User: What chemical problem does this site on a PIN domain-containing protein from Acidobacteriota pose for a minibinder?

Expert: The site is a mostly helical surface where leucines, alanines and aromatic rings lie beside lysines and arginines. A binder has to cover the greasy parts while accommodating those charges. Every structure and binding outcome here is a computer prediction, not a measurement.

User: The target sequence is: MTRRLRLFLDSNVLTGGIVAPWGLDKAVLSLCAARVCKLVLAEAVREEVEENLLVHARKLPPKQADELIEDYRRLIELTKPELVAFPELNAILAGRKLIRHESDIPVLLSAMDAKPDWLLTHNTKHFTLSVAQRTGLRIATPVEFFETLAGLLQ

The 64-residue starting binder, our first reference, is: MTRKKLISLLRKLFRLKFEELLEDGDDDDDDDNKEAAKFALDLFAEVIKDDDDEEGKEFIREFR

Evaluate the effect of the binder mutation Phe14Leu on affinity.

Expert: There is no discernible effect on predicted affinity. Phe14, in the binder's first helix, rests against target Ser30, Leu31, Ala34 and Val36, while leucine only grazes Ser30 and Ala34. The ring seems dispensable, but the reference stays.

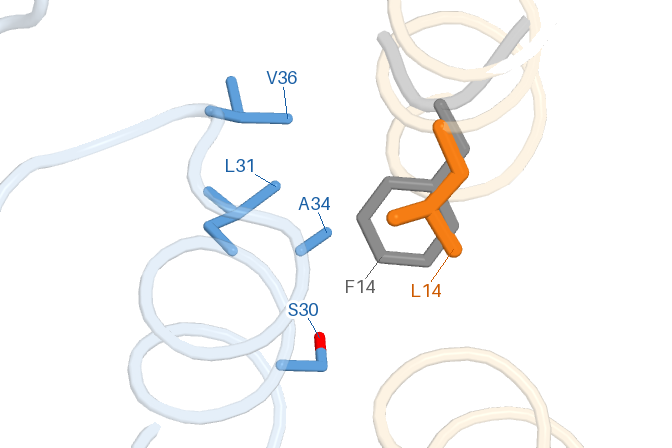
Phe14Leu near target Ser30, Leu31, Ala34 and Val36, with the old side chain gray, the new one orange and target residues blue. These views use one predicted model apiece and draw its polar contacts as dashes; a bond that most other predictions lack is treated as absent in the text.

User: Does Leu9Asn reduce affinity?

Expert: Yes, it reduces predicted affinity, so it is dropped. Leu9, also in the first helix, lies against target Ala150 and Leu153, and asparagine keeps only Leu153. A polar amide probably makes a poor cover for this nonpolar patch.

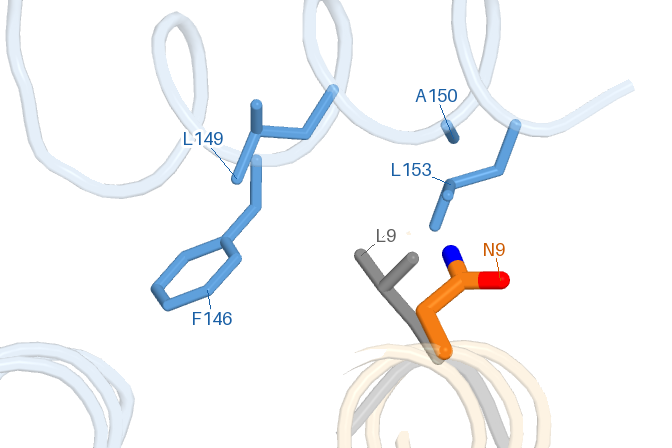
Leu9Asn with target Phe146, Leu149, Ala150 and Leu153.

User: I'm worried Leu10Met might wreck binding. Should I be?

Expert: No, it is predicted to leave binding alone. Methionine keeps leucine's contacts with target Ala27 and Leu31 and also reaches Phe146. Either hydrophobic chain seems to serve, and the reference keeps leucine.

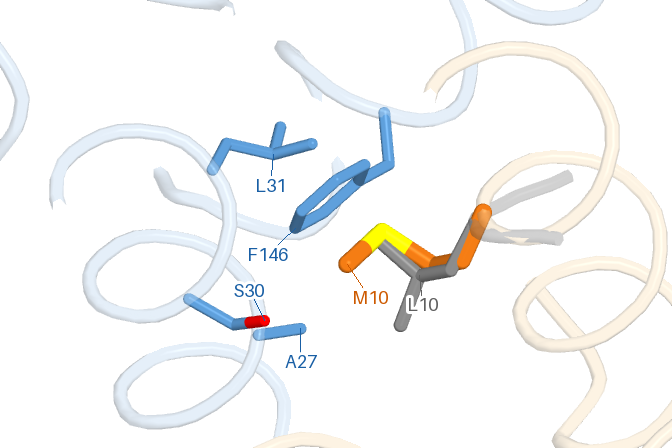
Leu10Met with target Ala27, Ser30, Leu31 and Phe146.

User: Phe39Lys/Leu43Phe would impair recognition of the target. True?

Expert: Not true; predicted recognition stays steady, and the reference stands. In the binder's second helix, Phe39 covers target Ala33, Arg74, Leu75 and Leu78. Lysine keeps only Leu78 and brings a positive charge near Arg74. Meanwhile, position 43 extends from target Ser30 to Lys26 and Ala27 as well. A gain may offset a loss, but neither mutation is tested alone.

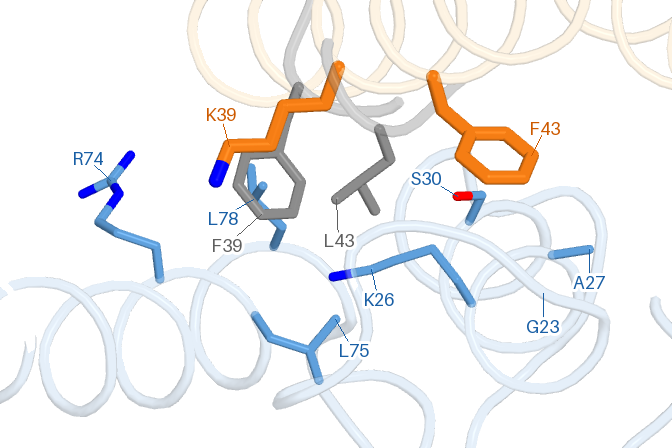
Phe39Lys/Leu43Phe with target Lys26, Ala27, Ser30, Arg74, Leu75 and Leu78.

User: Does Phe14Tyr/Asn33Arg bind less or more avidly than the reference?

Expert: Less avidly, by prediction, so the pair is set aside. Tyrosine keeps the ring's contacts and adds a hydrogen bond to target Ser30, while binder residue 33 only brushes target Arg35 before and after. These contacts do not explain the decline.

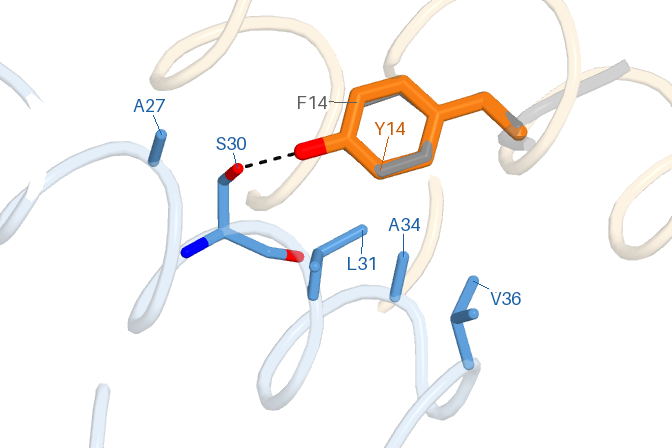
Phe14Tyr with target Ser30, Leu31, Ala34 and Val36.

User: Evaluate the effect of Ala40Gly.

Expert: Predicted affinity increases, and this design becomes the reference. Ala40, in the second helix, presses on target Ala33 and Ala34, whereas glycine only skims them and Ser30. Elsewhere, binder Asp32 and Glu46 gain salt bridges to target Arg35 and Lys26, although the contacts with target Val36 from binder Phe14 and with Trp22 from Val47 loosen. Removing the methyl group may let the helix settle more comfortably against the target.

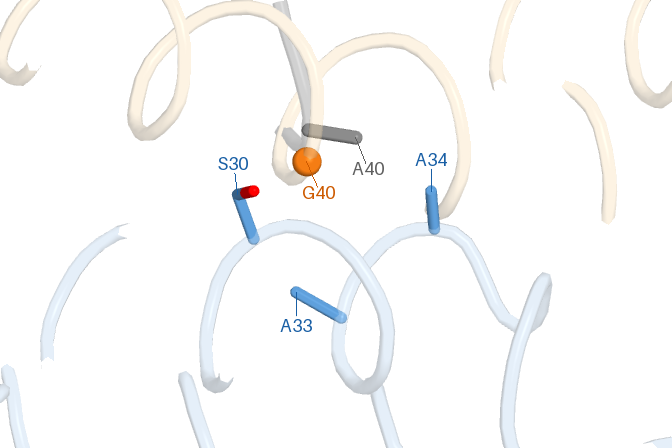
Ala40Gly with target Ser30, Ala33 and Ala34.

User: Does Asn33Arg/Lys34Leu/Asp51Val reduce affinity?

Expert: No, it raises predicted affinity, and all three mutations enter the reference. Binder Asn33 has been hydrogen bonding to target Arg35, which arginine scarcely reaches. Position 34 in the second helix and position 51 in a loop have no lasting target contact in either form. The contacts leave the gain unexplained, and no single mutation can take the credit.

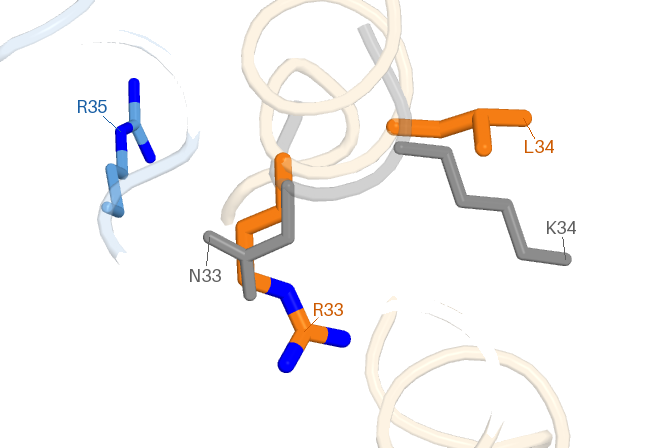
Asn33Arg/Lys34Leu with target Arg35.

User: Should I worry that Phe14Ser/Val47Ile might wreck binding?

Expert: Yes, binding is predicted to worsen sharply, and the pair is rejected. In the reference, Phe14 meets target Ser30, Leu31 and Ala34, and Val47 meets Lys26 and Ala27. The new design cannot be placed reliably, so its contacts are unknown. Serine may leave too little nonpolar bulk at 14, though the two mutations are not separated.

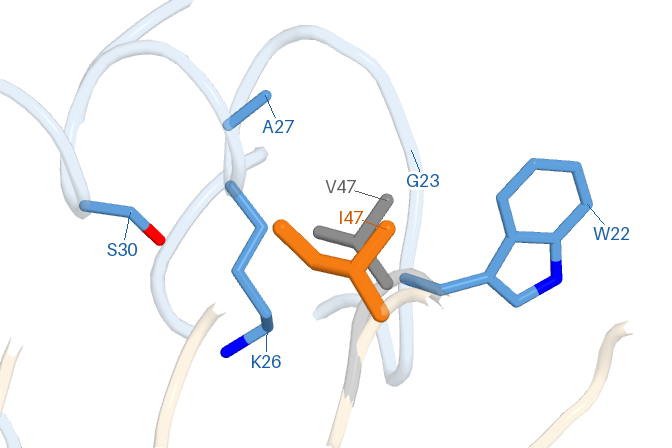
Val47Ile with target Trp22, Lys26, Ala27 and Ser30.

User: Leu9Trp/Leu43Val would impair recognition. True?

Expert: True, predicted recognition is severely impaired, and the reference holds. Leu9 fits against target Leu149, Ala150 and Leu153, and Leu43 against Leu29 and Ser30. No dependable binding arrangement emerges for the new design. Tryptophan could crowd its patch, or valine could fall short of its own.

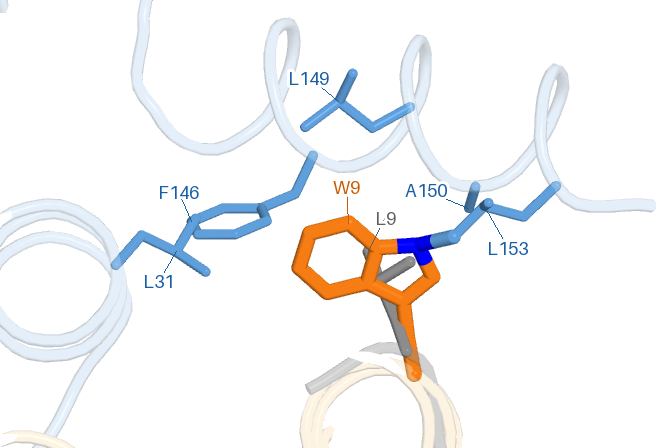
Leu9Trp with target Leu31, Phe146, Leu149, Ala150 and Leu153.

User: Does Phe14Leu/Lys49Gly bind less or more avidly than the reference?

Expert: More avidly, by prediction, making it the new reference. Leucine trades the ring's packing on target Ser30, Leu31 and Ala34 for glancing contact with Ser30, Ala34 and Val36. Loop position 49 has no regular target contact either way. Binder Gly40 gains a backbone hydrogen bond to target Ser30, and Leu10 gains contact with Ala27, while Leu9 loses Leu149. Phe14Leu alone is neutral in the starting binder, so the gain may depend on Lys49Gly or on the mutations adopted since.

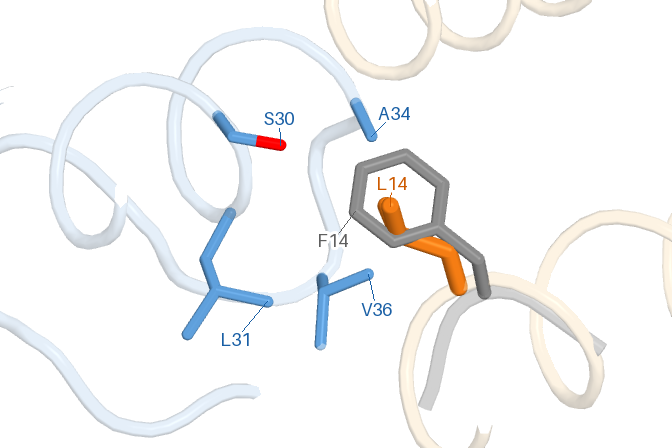
Phe14Leu with target Ser30, Leu31, Ala34 and Val36.

User: Evaluate the effect of Asp24Asn/Glu46Asp/Val47Ile.

Expert: Predicted affinity shows no discernible change, so the reference stays. Loop position 24 remains off the interface. The shorter Asp46 still touches target Lys26 but loses the salt bridge, and Ile47 covers target Lys26 and Ala27 as valine does. That tolerance points to serine as the likelier cause of the Phe14Ser/Val47Ile result.

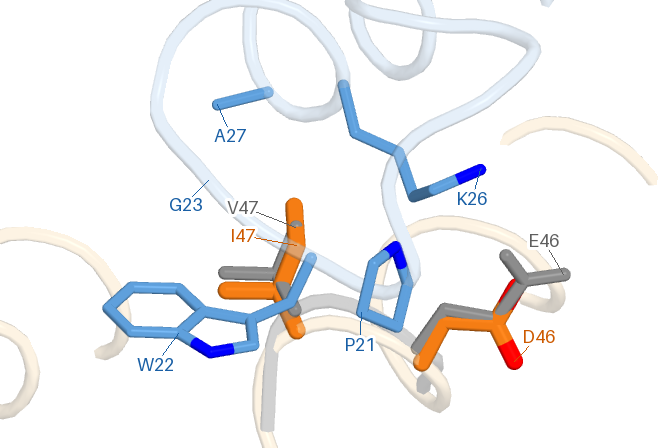
Glu46Asp/Val47Ile with target Trp22, Lys26 and Ala27.

User: Does Asp42Glu reduce affinity?

Expert: No, it leaves predicted affinity as is and is not adopted. Asp42, in the second helix, hardly reaches target Arg74, while the longer glutamate forms a salt bridge with it. Competition from water may leave such a pair with little net benefit.

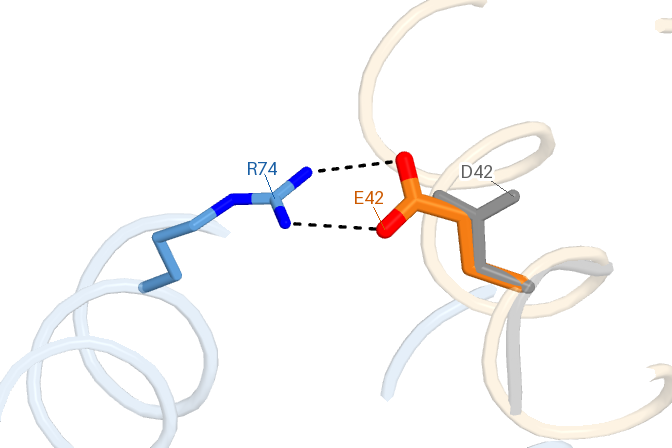
Asp42Glu with target Arg74.

User: Could Leu16Pro/Lys17Val/Glu46Asp wreck binding?

Expert: It seems to leave predicted binding alone, and the reference is unchanged. Position 16 makes no sustained target contact, though proline can strain a helix. Lys17 hydrogen bonds to the backbone of target Arg35 and leans on Val36, whereas valine just grazes Ala34 and Val36. Asp46 keeps the salt bridge to target Lys26 this time. New contacts from binder Leu10 to target Phe146 and binder Ala36 to target Leu78 may compensate for the lost hydrogen bond.

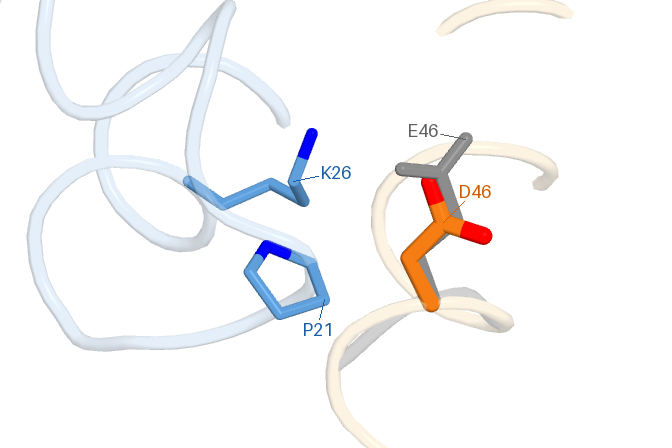
Glu46Asp with target Pro21 and Lys26.

User: Gly40His/Leu43Asn/Phe44Tyr would impair recognition. True?

Expert: True, predicted recognition is greatly impaired, so none is kept. In the reference, Gly40 hydrogen bonds to target Ser30, Leu43 lies across Lys26, Leu29 and Ser30, and Phe44 brushes Ser30. The new design has no trustworthy placement. Histidine may be too bulky for so close an approach, and asparagine gives up nonpolar surface, but the blame cannot be divided.

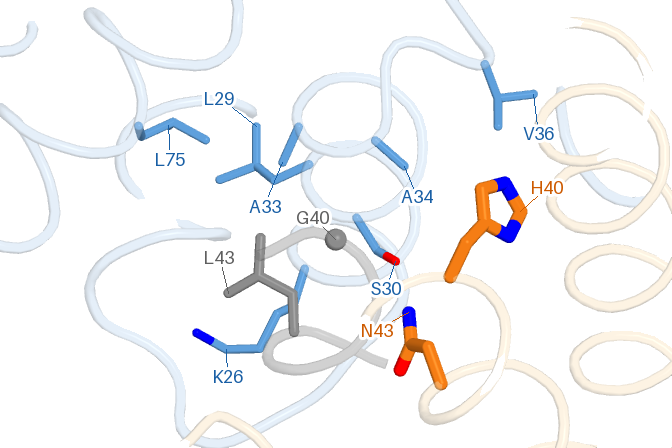
Gly40His/Leu43Asn overlaid on the reference's pose, with target Lys26, Leu29, Ser30, Ala33 and Ala34.

User: Does Arg3Phe/Leu9Ser/Leu43Asp bind less or more avidly than the reference?

Expert: Far less avidly, by prediction, and it is discarded. Binder Arg3 rests on target Trp22, Leu9 on Phe146 and Ala150, and Leu43 on Lys26, Leu29 and Ser30. Where the new design would sit is uncertain. Making both leucines polar plausibly removes packing from both helices, although Arg3Phe may contribute.

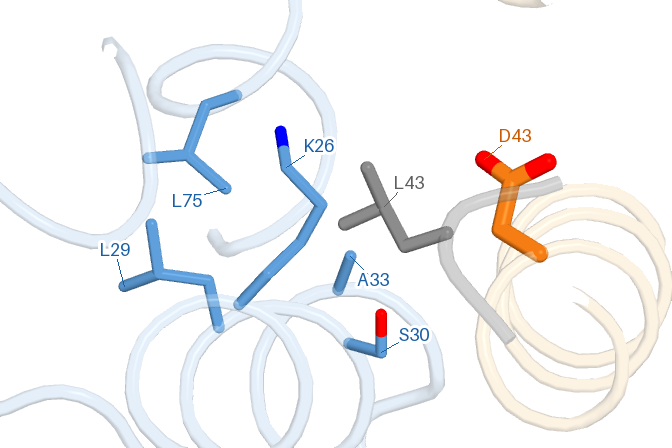
Leu43Asp with target Lys26, Leu29, Ser30, Ala33 and Leu75.

User: Evaluate the effect of Gly25Pro.

Expert: There is no discernible effect on predicted affinity, and the reference stays. Neither residue at this binder loop position holds a contact with the target, which may be why the stiffer proline makes little difference.

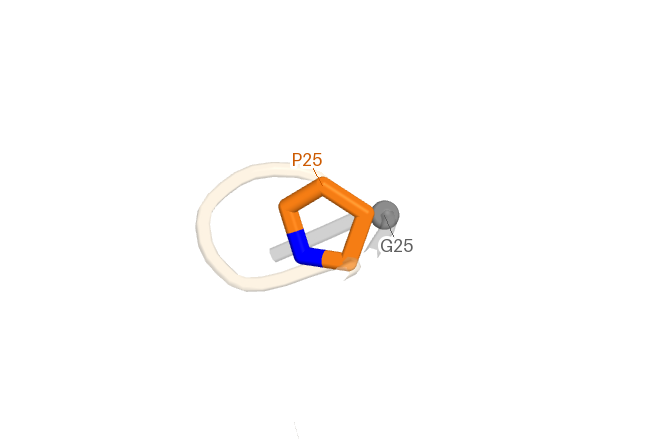
Gly25Pro, with no target residue close enough to be drawn.

User: Which design is best overall?

Expert: It is the one carrying Phe14Leu/Asn33Arg/Lys34Leu/Ala40Gly/Lys49Gly/Asp51Val. It is predicted to bind far better than the starting binder, and its interface is modelled with confidence.

Its sequence is: MTRKKLISLLRKLLRLKFEELLEDGDDDDDDDRLEAAKFGLDLFAEVIGDVDDEEGKEFIREFR

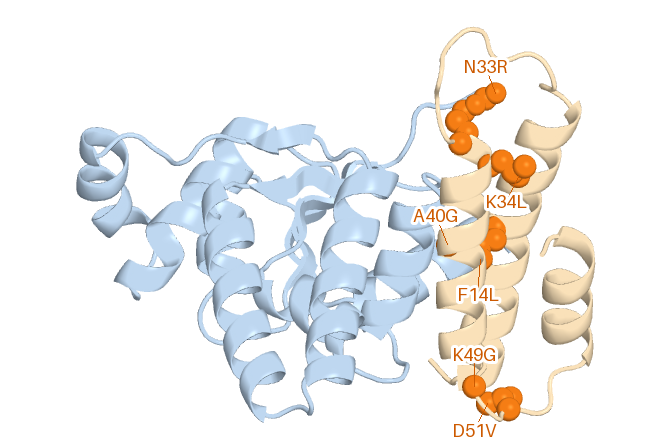
The final complex, with the target pale blue, the binder pale orange and side chains that differ from the start as orange spheres.

User: What does this target want from a binder?

Expert: The predictions favor two helices with well-fitted hydrophobic faces. On the first, binder Leu6, Leu9, Leu10 and Leu13 cover target Leu24, Ala27, Leu31, Phe146, Ala150 and Leu153. Leucine is favored at 9, methionine also serves at 10, and leucine or phenylalanine suits 14.

On the second helix, the predictions favor glycine at 40, close to target Ser30, and a sizeable hydrophobic residue at 43. Binder Phe39 covers the patch around target Leu75 and Leu78, though lysine is tolerated there alongside Phe43. Valine or isoleucine fits at 47.

At the rim, binder Asp31, Asp32 and Glu46 pair with target Arg35, Lys80 and Lys26, but an added salt bridge does not by itself ensure better predicted binding.

The clearest thing to avoid is a polar residue at 9. Tryptophan at 9, serine or tyrosine at 14, histidine at 40, and valine, asparagine or aspartate at 43 also appear in disfavored designs, though always alongside other mutations.